# Mutating a minibinder against an Actinoplanes GAF domain-containing protein

The target is a GAF domain-containing protein from Actinoplanes, possibly just one domain of it.

Target sequence: MEPSASLAQRRRLEVVAGIDFDDPELRRQLDRLAERTARRLDAPVSLVTLLSHITQFFVGSYGLPPWVEEVRGTPAEWSFCTEVVASGRAHTYPDLAGHPVHRTNPLVVVDGARSYAGMPLVIDDEVVGTHCVVGLAERTYTEAEMEELRGSAQEVVAVLEQHRRRPAG

Starting binder sequence: SYEDRIEVLEEVKDYLDEDEIELFEEFIEMLKNGTLFDLIVSDEDDYKYFLKMMKLIRKVFLIQVKIIRKELKQ

The predicted pose of the binder on its target:
């Protein structure tokens, strides 16, 4: 049986809360991984995101536009990664500007985002967020590129797992 | 959704001052009616207001996490 939407949202947030994502060392490691992913895939932006039902929070980043860089988060409605989190599977948008929903996203309209590829981050059987790249031009990612991103996402999960909070007692 | 954010505000409002509660309510209304984006492209004061709202959203998320962390310790 699937839990109700409210219980599933709570369970995901409990897993997220169990990660020490406000640790500066974790932030530095995730920023370094995001930069490496961006360089290996030749993409201007790469992110490590944690997602709740209302908020997208950037725990690692490379190449963010200025307003996003300053605030390090967005309403969940502006996230490209919602399908990845909902399905638990990789997802791509080769043409965000032509997408019926995302074409009006501020990151597309103001900041020129045009393509996306994302991988789920799974911890304790919950999809807690994504590791992704964003491009400034239309782009179809090859199987090899998606496999590279998958490997990078596995490294991100390993780093997140190493920074999990211990329950008291 | 709009209803989800009202529930979140009720959960965290004891951690917010009156100005922050009003700002979060304004954010919810502007997100619902599609006017939040206009602040980004308007003028310097509107852009600063937009940034203030986004930083509050981040703060609210961190408060939710803090509440859950306290509950999990029990």
């Amino acid at each position: 049986m699937e839990p109700s939407a409210s219980l599933a949202q709570r369970r995901r947030l409990e897993v997220v809360a169990g990660i020490d994502f406000d640790d500066p060392e974790l932030r530095r490691q995730l920023d370094r991984l995001a930069e490496r992913t961006a360089r290996r895939l030749d993409a201007p932006v790469s992110l490590v995101t944690l997602l709740s039902h209302i908020t997208q929070f950037f725990v690692g980043s490379y190449g963010l536009p200025p307003w996003v860089e300053e605030v390090r988060g967005t309403p969940a409605e502006w996230s490209f990664c919602t399908e990845v989190v909902a399905s638990g599977r990789a997802h791509t948008y080769p043409d965000l500007a032509g997408h019926p929903v995302h074409r009006t996203n501020p990151l597309v309209v103001v900041d020129g985002a045009r393509s996306y590829a994302g991988m789920p981050l799974v911890i304790d059987d919950e999809v807690v967020g994504t590791h992704c790249v964003v491009g400034l031009a239309e782009r179809t990612y090859t199987e090899a590129e998606m496999e590279e991103l998958r490997g990078s996402a596995q490294e991100v999960v390993a780093v997140l797992e190493q920074h999990r909070r211990r329950p008291a007692g | 959704s709009y209803e989800d954010r009202i529930e979140v505000l009720e959960e965290v409002k004891d951690y917010l001052d009156e100005d922050e509660i009003e700002l979060f309510e304004e954010f919810i209304e502007m997100l619902k009616n599609g006017t939040l984006f206009d602040l980004i492209v308007s003028d310097e004061d509107d852009y600063k207001y937009f940034l203030k709202m986004m930083k509050l959203i981040r703060k609210v998320f961190l408060i939710q996490v803090k509440i859950i962390r306290k509950e999990l310790k029990q």

Nothing here has been measured in a lab: all structures and effects on binding are a model's predictions.

## 1. Y47F, E71L and L72N

All three mutations sit in the binder's helix 4. Y47 grazes target W67, E71 forms a salt bridge with target R10, and L72 brushes target E14.

Predicted binding stays about the same, so the starting design remains the current lead. F47 rests more fully against W67, but L71 gives up the salt bridge and N72 finds no lasting partner. The effects may cancel, or each may be small.

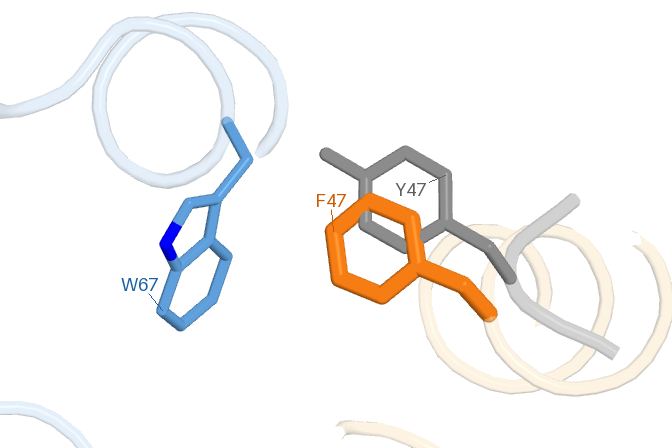
Binder Y47F beside target W67, with the old side chain in gray, the new one in orange and target residues in blue. Each close-up shows one of several predicted models, with close polar atoms joined by dashes; the description keeps to bonds found in a majority of the models.

## 2. R58V

Binder R58, in the middle of helix 4, lies against target F57 and hydrogen-bonds to the backbone of target V71.

The modelled interaction gets stronger, and this variant becomes the current lead. V58 loses the hydrogen bond but nestles among target F57, V71 and G73, while binder F61 picks up target V16 and S52. A compact, nonpolar side chain probably suits this greasy patch better than a long, charged one.

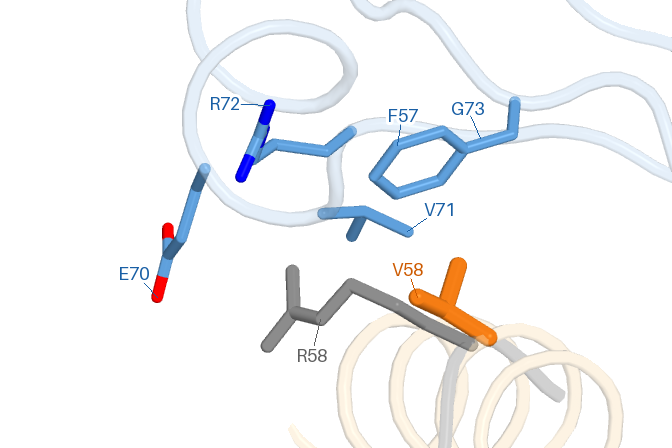
Binder R58V with target F57, E70, V71, R72 and G73.

## 3. F37I, F50L and V58M

Binder F37, in helix 3, covers target P106, V109 and V110. In helix 4, F50 touches target W67 and W78, and V58 occupies its new niche.

This combination is predicted to impair binding and is dropped. I37 shifts to target W78, N105 and P106, L50 loses W67, and M58 reaches further, adding target T55 and R72. Helix 1 also loses contacts with target H53 and I54. Lost aromatic surface or crowding at position 58 could be responsible, but the variant doesn't separate them.

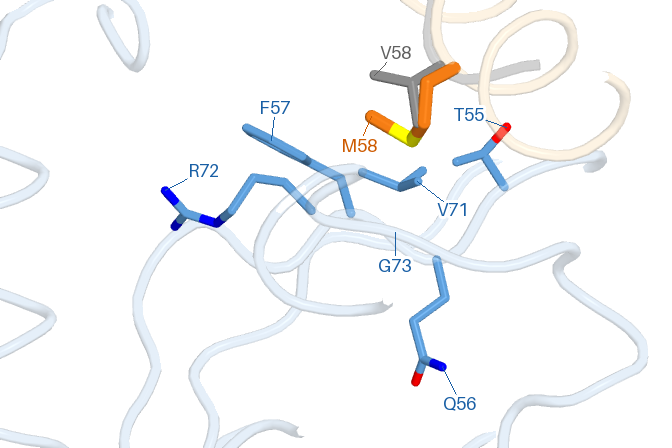
Binder V58M with target T55, Q56, F57, V71, R72 and G73.

## 4. L62F, Q64E and V65L

Further along helix 4, binder L62 touches target F21, Q64 leans on target L13, and V65 meets target A17 and F21.

By the model, this variant is more likely to bind, and it takes over as the current lead. F62 spans target F21 and F57, and L65 adds target V16. E64 turns to the target's S52–I54 loop, hydrogen-bonding to S52, H53 and the backbone of H53 and I54. Binder V8, L9 and F24 take up contacts with that loop as D4 and R5 let go. Fuller hydrophobic packing and a polar anchor may both help, though the mutations arrive together.

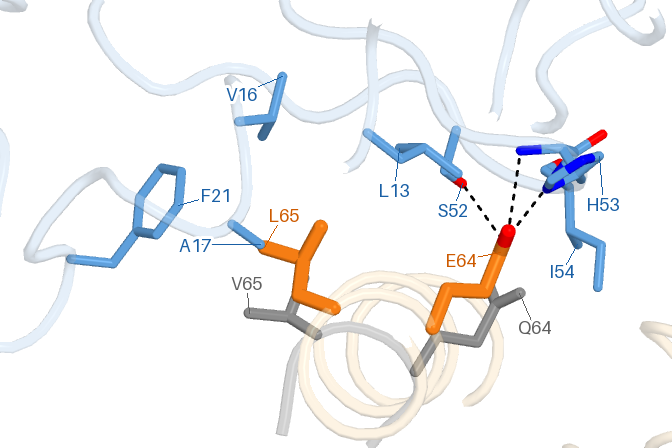
Binder Q64E and V65L with target L13, V16, A17, F21, S52, H53 and I54.

## 5. R5K, V8I and I68V

In the binder's helix 1, R5 makes a salt bridge with target E77 and V8 touches target H53. In helix 4, I68 lies across target L13, E14 and A17.

The model sees no real difference, and the current lead stands. K5 only skims H53 and E77, I8 keeps H53, and V68 no longer reaches A17. The salt bridge and the A17 contact appear dispensable.

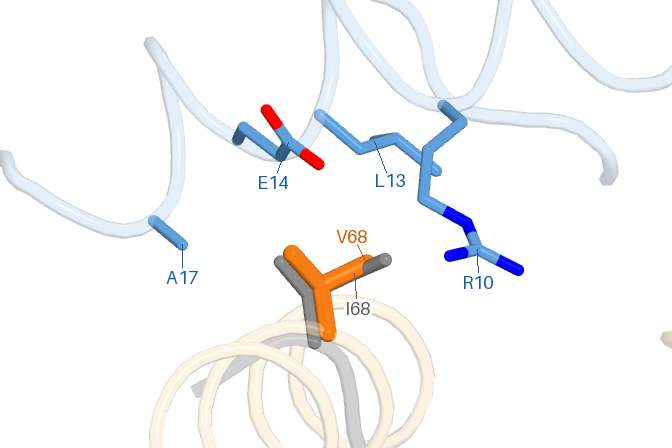
Binder I68V with target R10, L13, E14 and A17.

## 6. R69L

Binder R69 touches target A17 and hydrogen-bonds to its backbone, but also sits near the like charge of target R165.

The modelled interaction holds level, so R69 stays. Leucine keeps the A17 contact while shedding both the hydrogen bond and the charge clash, plausibly an even trade.

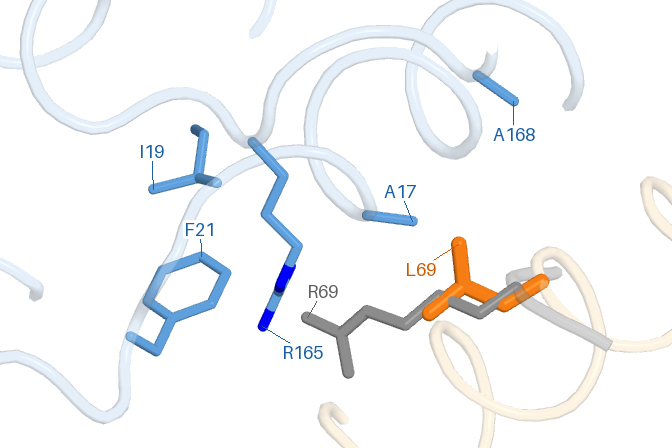
Binder R69L with target A17, I19, F21, R165 and A168.

## 7. V8I

This time binder V8, which rests against target H53, changes alone.

Binding is predicted to be much the same, and valine is kept. I8 touches the same histidine, and its extra carbon finds no new partner.

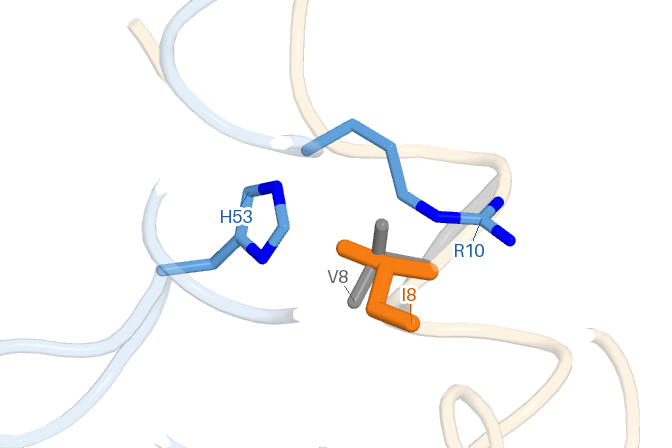
Binder V8I with target R10 and H53.

## 8. D4I

Binder D4, near the start of helix 1, has no consistent contact with the target in the current lead.

The mutation makes little difference to predicted binding and is left behind. I4 just brushes target H53, and binder F61 gains target F21. Position 4 is probably too peripheral for a hydrophobic side chain to bury much surface.

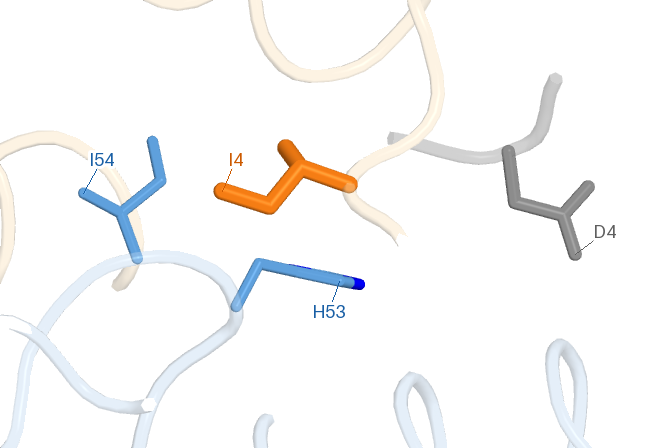
Binder D4I with target H53 and I54, the old binder laid onto the new pose.

## 9. V8I, I57V and I68V

Binder V8 touches target H53, and I68 touches target L13, E14 and A17. Binder I57, in helix 4, contacts target I54, T55, T74 and P75, with a backbone hydrogen bond to T55.

The variant comes out roughly even with the current lead in the model and doesn't replace it. I8 keeps H53, V68 loses A17, and V57 retains only T55, hydrogen bond included. Binder F27 and E64 gain contact with target I54, which may compensate.

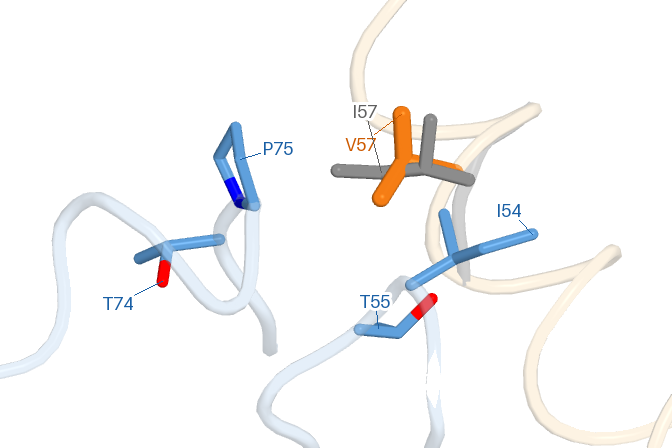
Binder I57V with target I54, T55, T74 and P75.

## 10. I68V

Now binder I68, over target L13, E14 and A17, is shortened on its own.

Predicted binding neither rises nor falls appreciably, so isoleucine remains. V68 again keeps L13 and E14, suggesting that reaching A17 from here adds little.

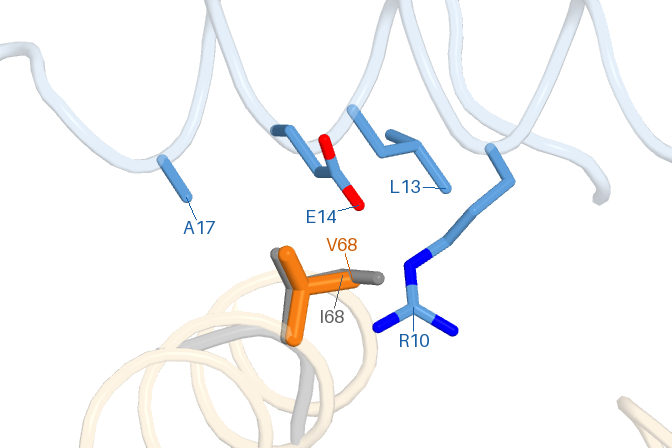
Binder I68V with target R10, L13, E14 and A17.

## 11. S1D, R5K and L31V

Binder S1 has no regular target partner, R5 pairs with target E77, and L31, in helix 2, touches target P75 and E77.

These mutations leave the modelled interaction about where it was, and none is kept. D1 remains unengaged, K5 trades the salt bridge for contact with target H53 and a hydrogen bond to its backbone, and V31 loses P75. This edge of the interface seems to tolerate several arrangements.

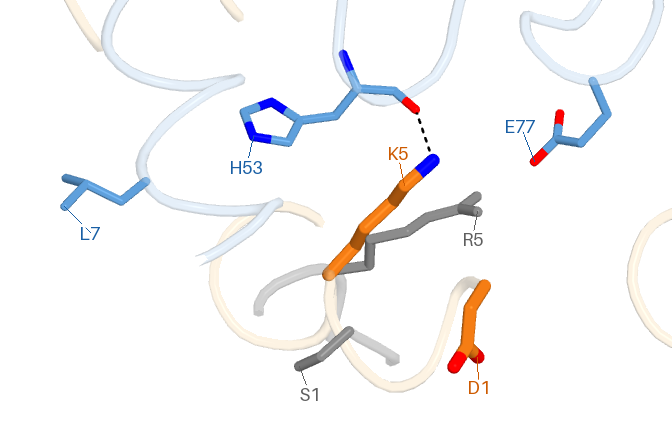
Binder R5K and S1D with target L7, H53 and E77.

## 12. L36Q, V58K and I68L

Binder L36, in helix 3, rests on target W78. V58 sits among target F57, V71 and G73, and I68 meets target L13, E14 and A17.

The variant is predicted to bind worse and is set aside. Q36 only grazes target W78, T104 and P106, K58 loses V71, and L68 swaps A17 for target R10. A long, charged residue at position 58 is a reasonable suspect given variant 2, but the polar Q36 or the reshaped L68 could also contribute.

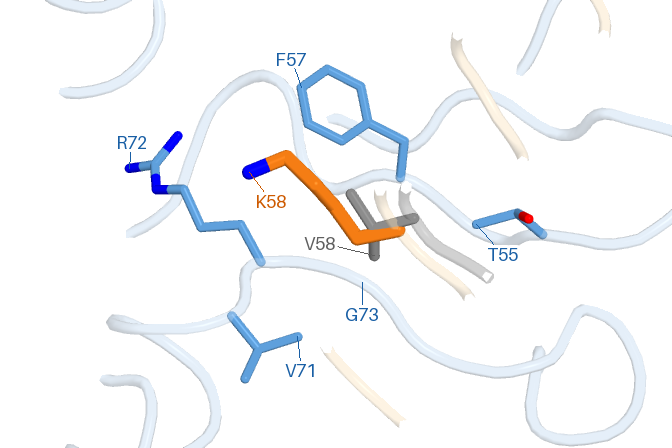
Binder V58K with target T55, F57, V71, R72 and G73.

## 13. E64A

Binder E64 hydrogen-bonds to target S52 and H53 and to the backbone of H53 and I54.

With alanine here, the modelled interaction gets weaker, so E64 stays. A64 makes no lasting target contact, and some contacts from helices 2 and 3 shift. Since this is the only mutation, it points to the glutamate's hydrogen bonds as an important anchor.

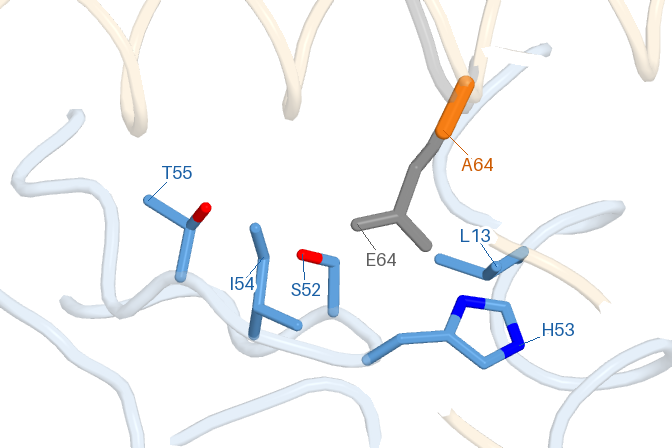
Binder E64A with target L13, S52, H53, I54 and T55.

## 14. F50V

Binder F50 lies against the target tryptophans W67 and W78.

The model rates binding as essentially unchanged, and the current lead carries on. V50 loses both tryptophans, so the contacts don't readily explain the result. Helices 2 and 3 shift just as they did with E64A, suggesting those shifts were not what hurt that variant.

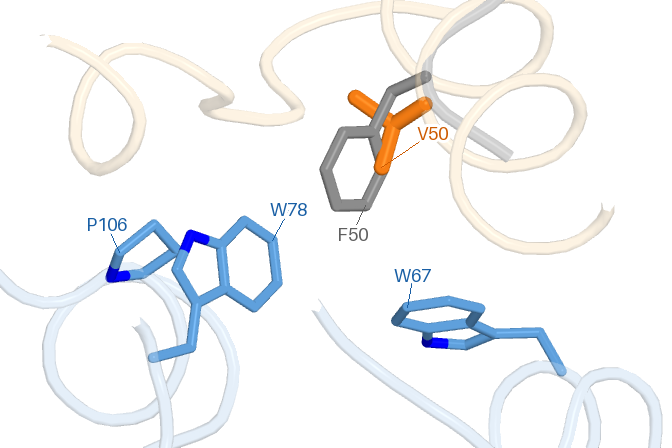
Binder F50V with target W67, W78 and P106.

## 15. E64Y

Binder E64, hydrogen-bonded to the target's S52–I54 loop, is exchanged for a large aromatic residue.

Tyrosine makes the design less likely to bind, by the model, and is not adopted. Y64 leans on target L13, as the original glutamine did, and the hydrogen bonds from this position vanish. Helix 1 slips back toward its starting contacts. Bulk apparently cannot replace a carboxylate, which suits the loop's hydroxyl, histidine and backbone NH groups.

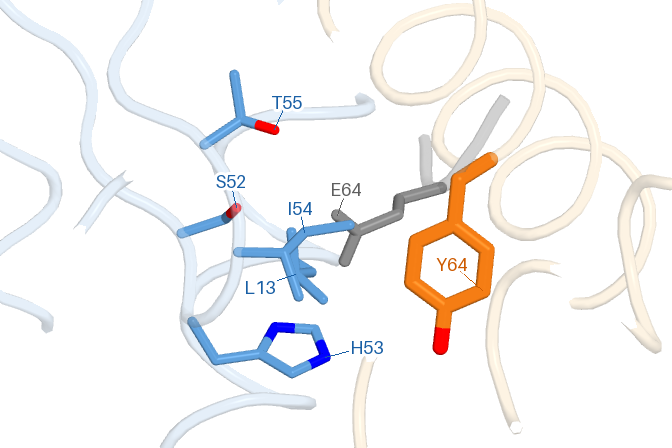
Binder E64Y with target L13, S52, H53, I54 and T55.

## What this target wants from a binder

The best design is variant 4, carrying R58V, L62F, Q64E and V65L. It is predicted to bind far better than the starting design, with a confidently modelled interface.

Final binder sequence: SYEDRIEVLEEVKDYLDEDEIELFEEFIEMLKNGTLFDLIVSDEDDYKYFLKMMKLIVKVFFIELKIIRKELKQ

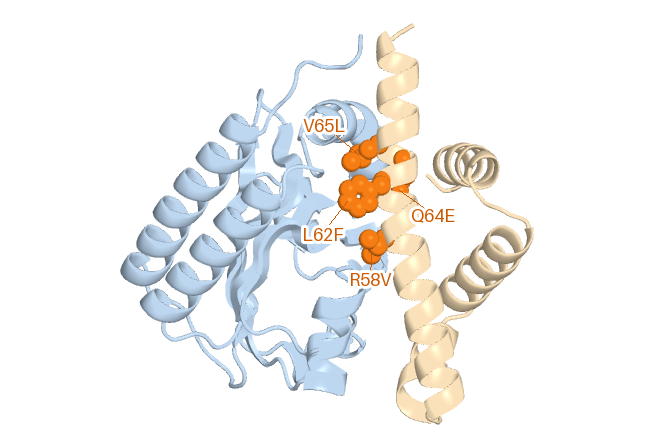
The final complex, with the target in pale blue, the binder in pale orange and side chains that differ from the start as orange spheres.

The predictions favor an interface carried by the binder's helix 4. Position 58 does best with a compact hydrophobic residue, valine, against target F57, V71 and G73. Position 64 does best with glutamate facing the target's S52–I54 loop. Around them, binder F61, F62 and L65 cover a nonpolar surface that includes target V16, A17, F21 and F57, although none of these binder residues was tested alone.

The model is indifferent to the single substitutions tried at binder positions 4, 8, 50, 68 and 69. It disfavors alanine or tyrosine at 64 and arginine at 58. Lysine or methionine at 58, and replacing the helix 3 hydrophobes L36 and F37, also call for caution, though those changes were predicted to impair binding only in combinations.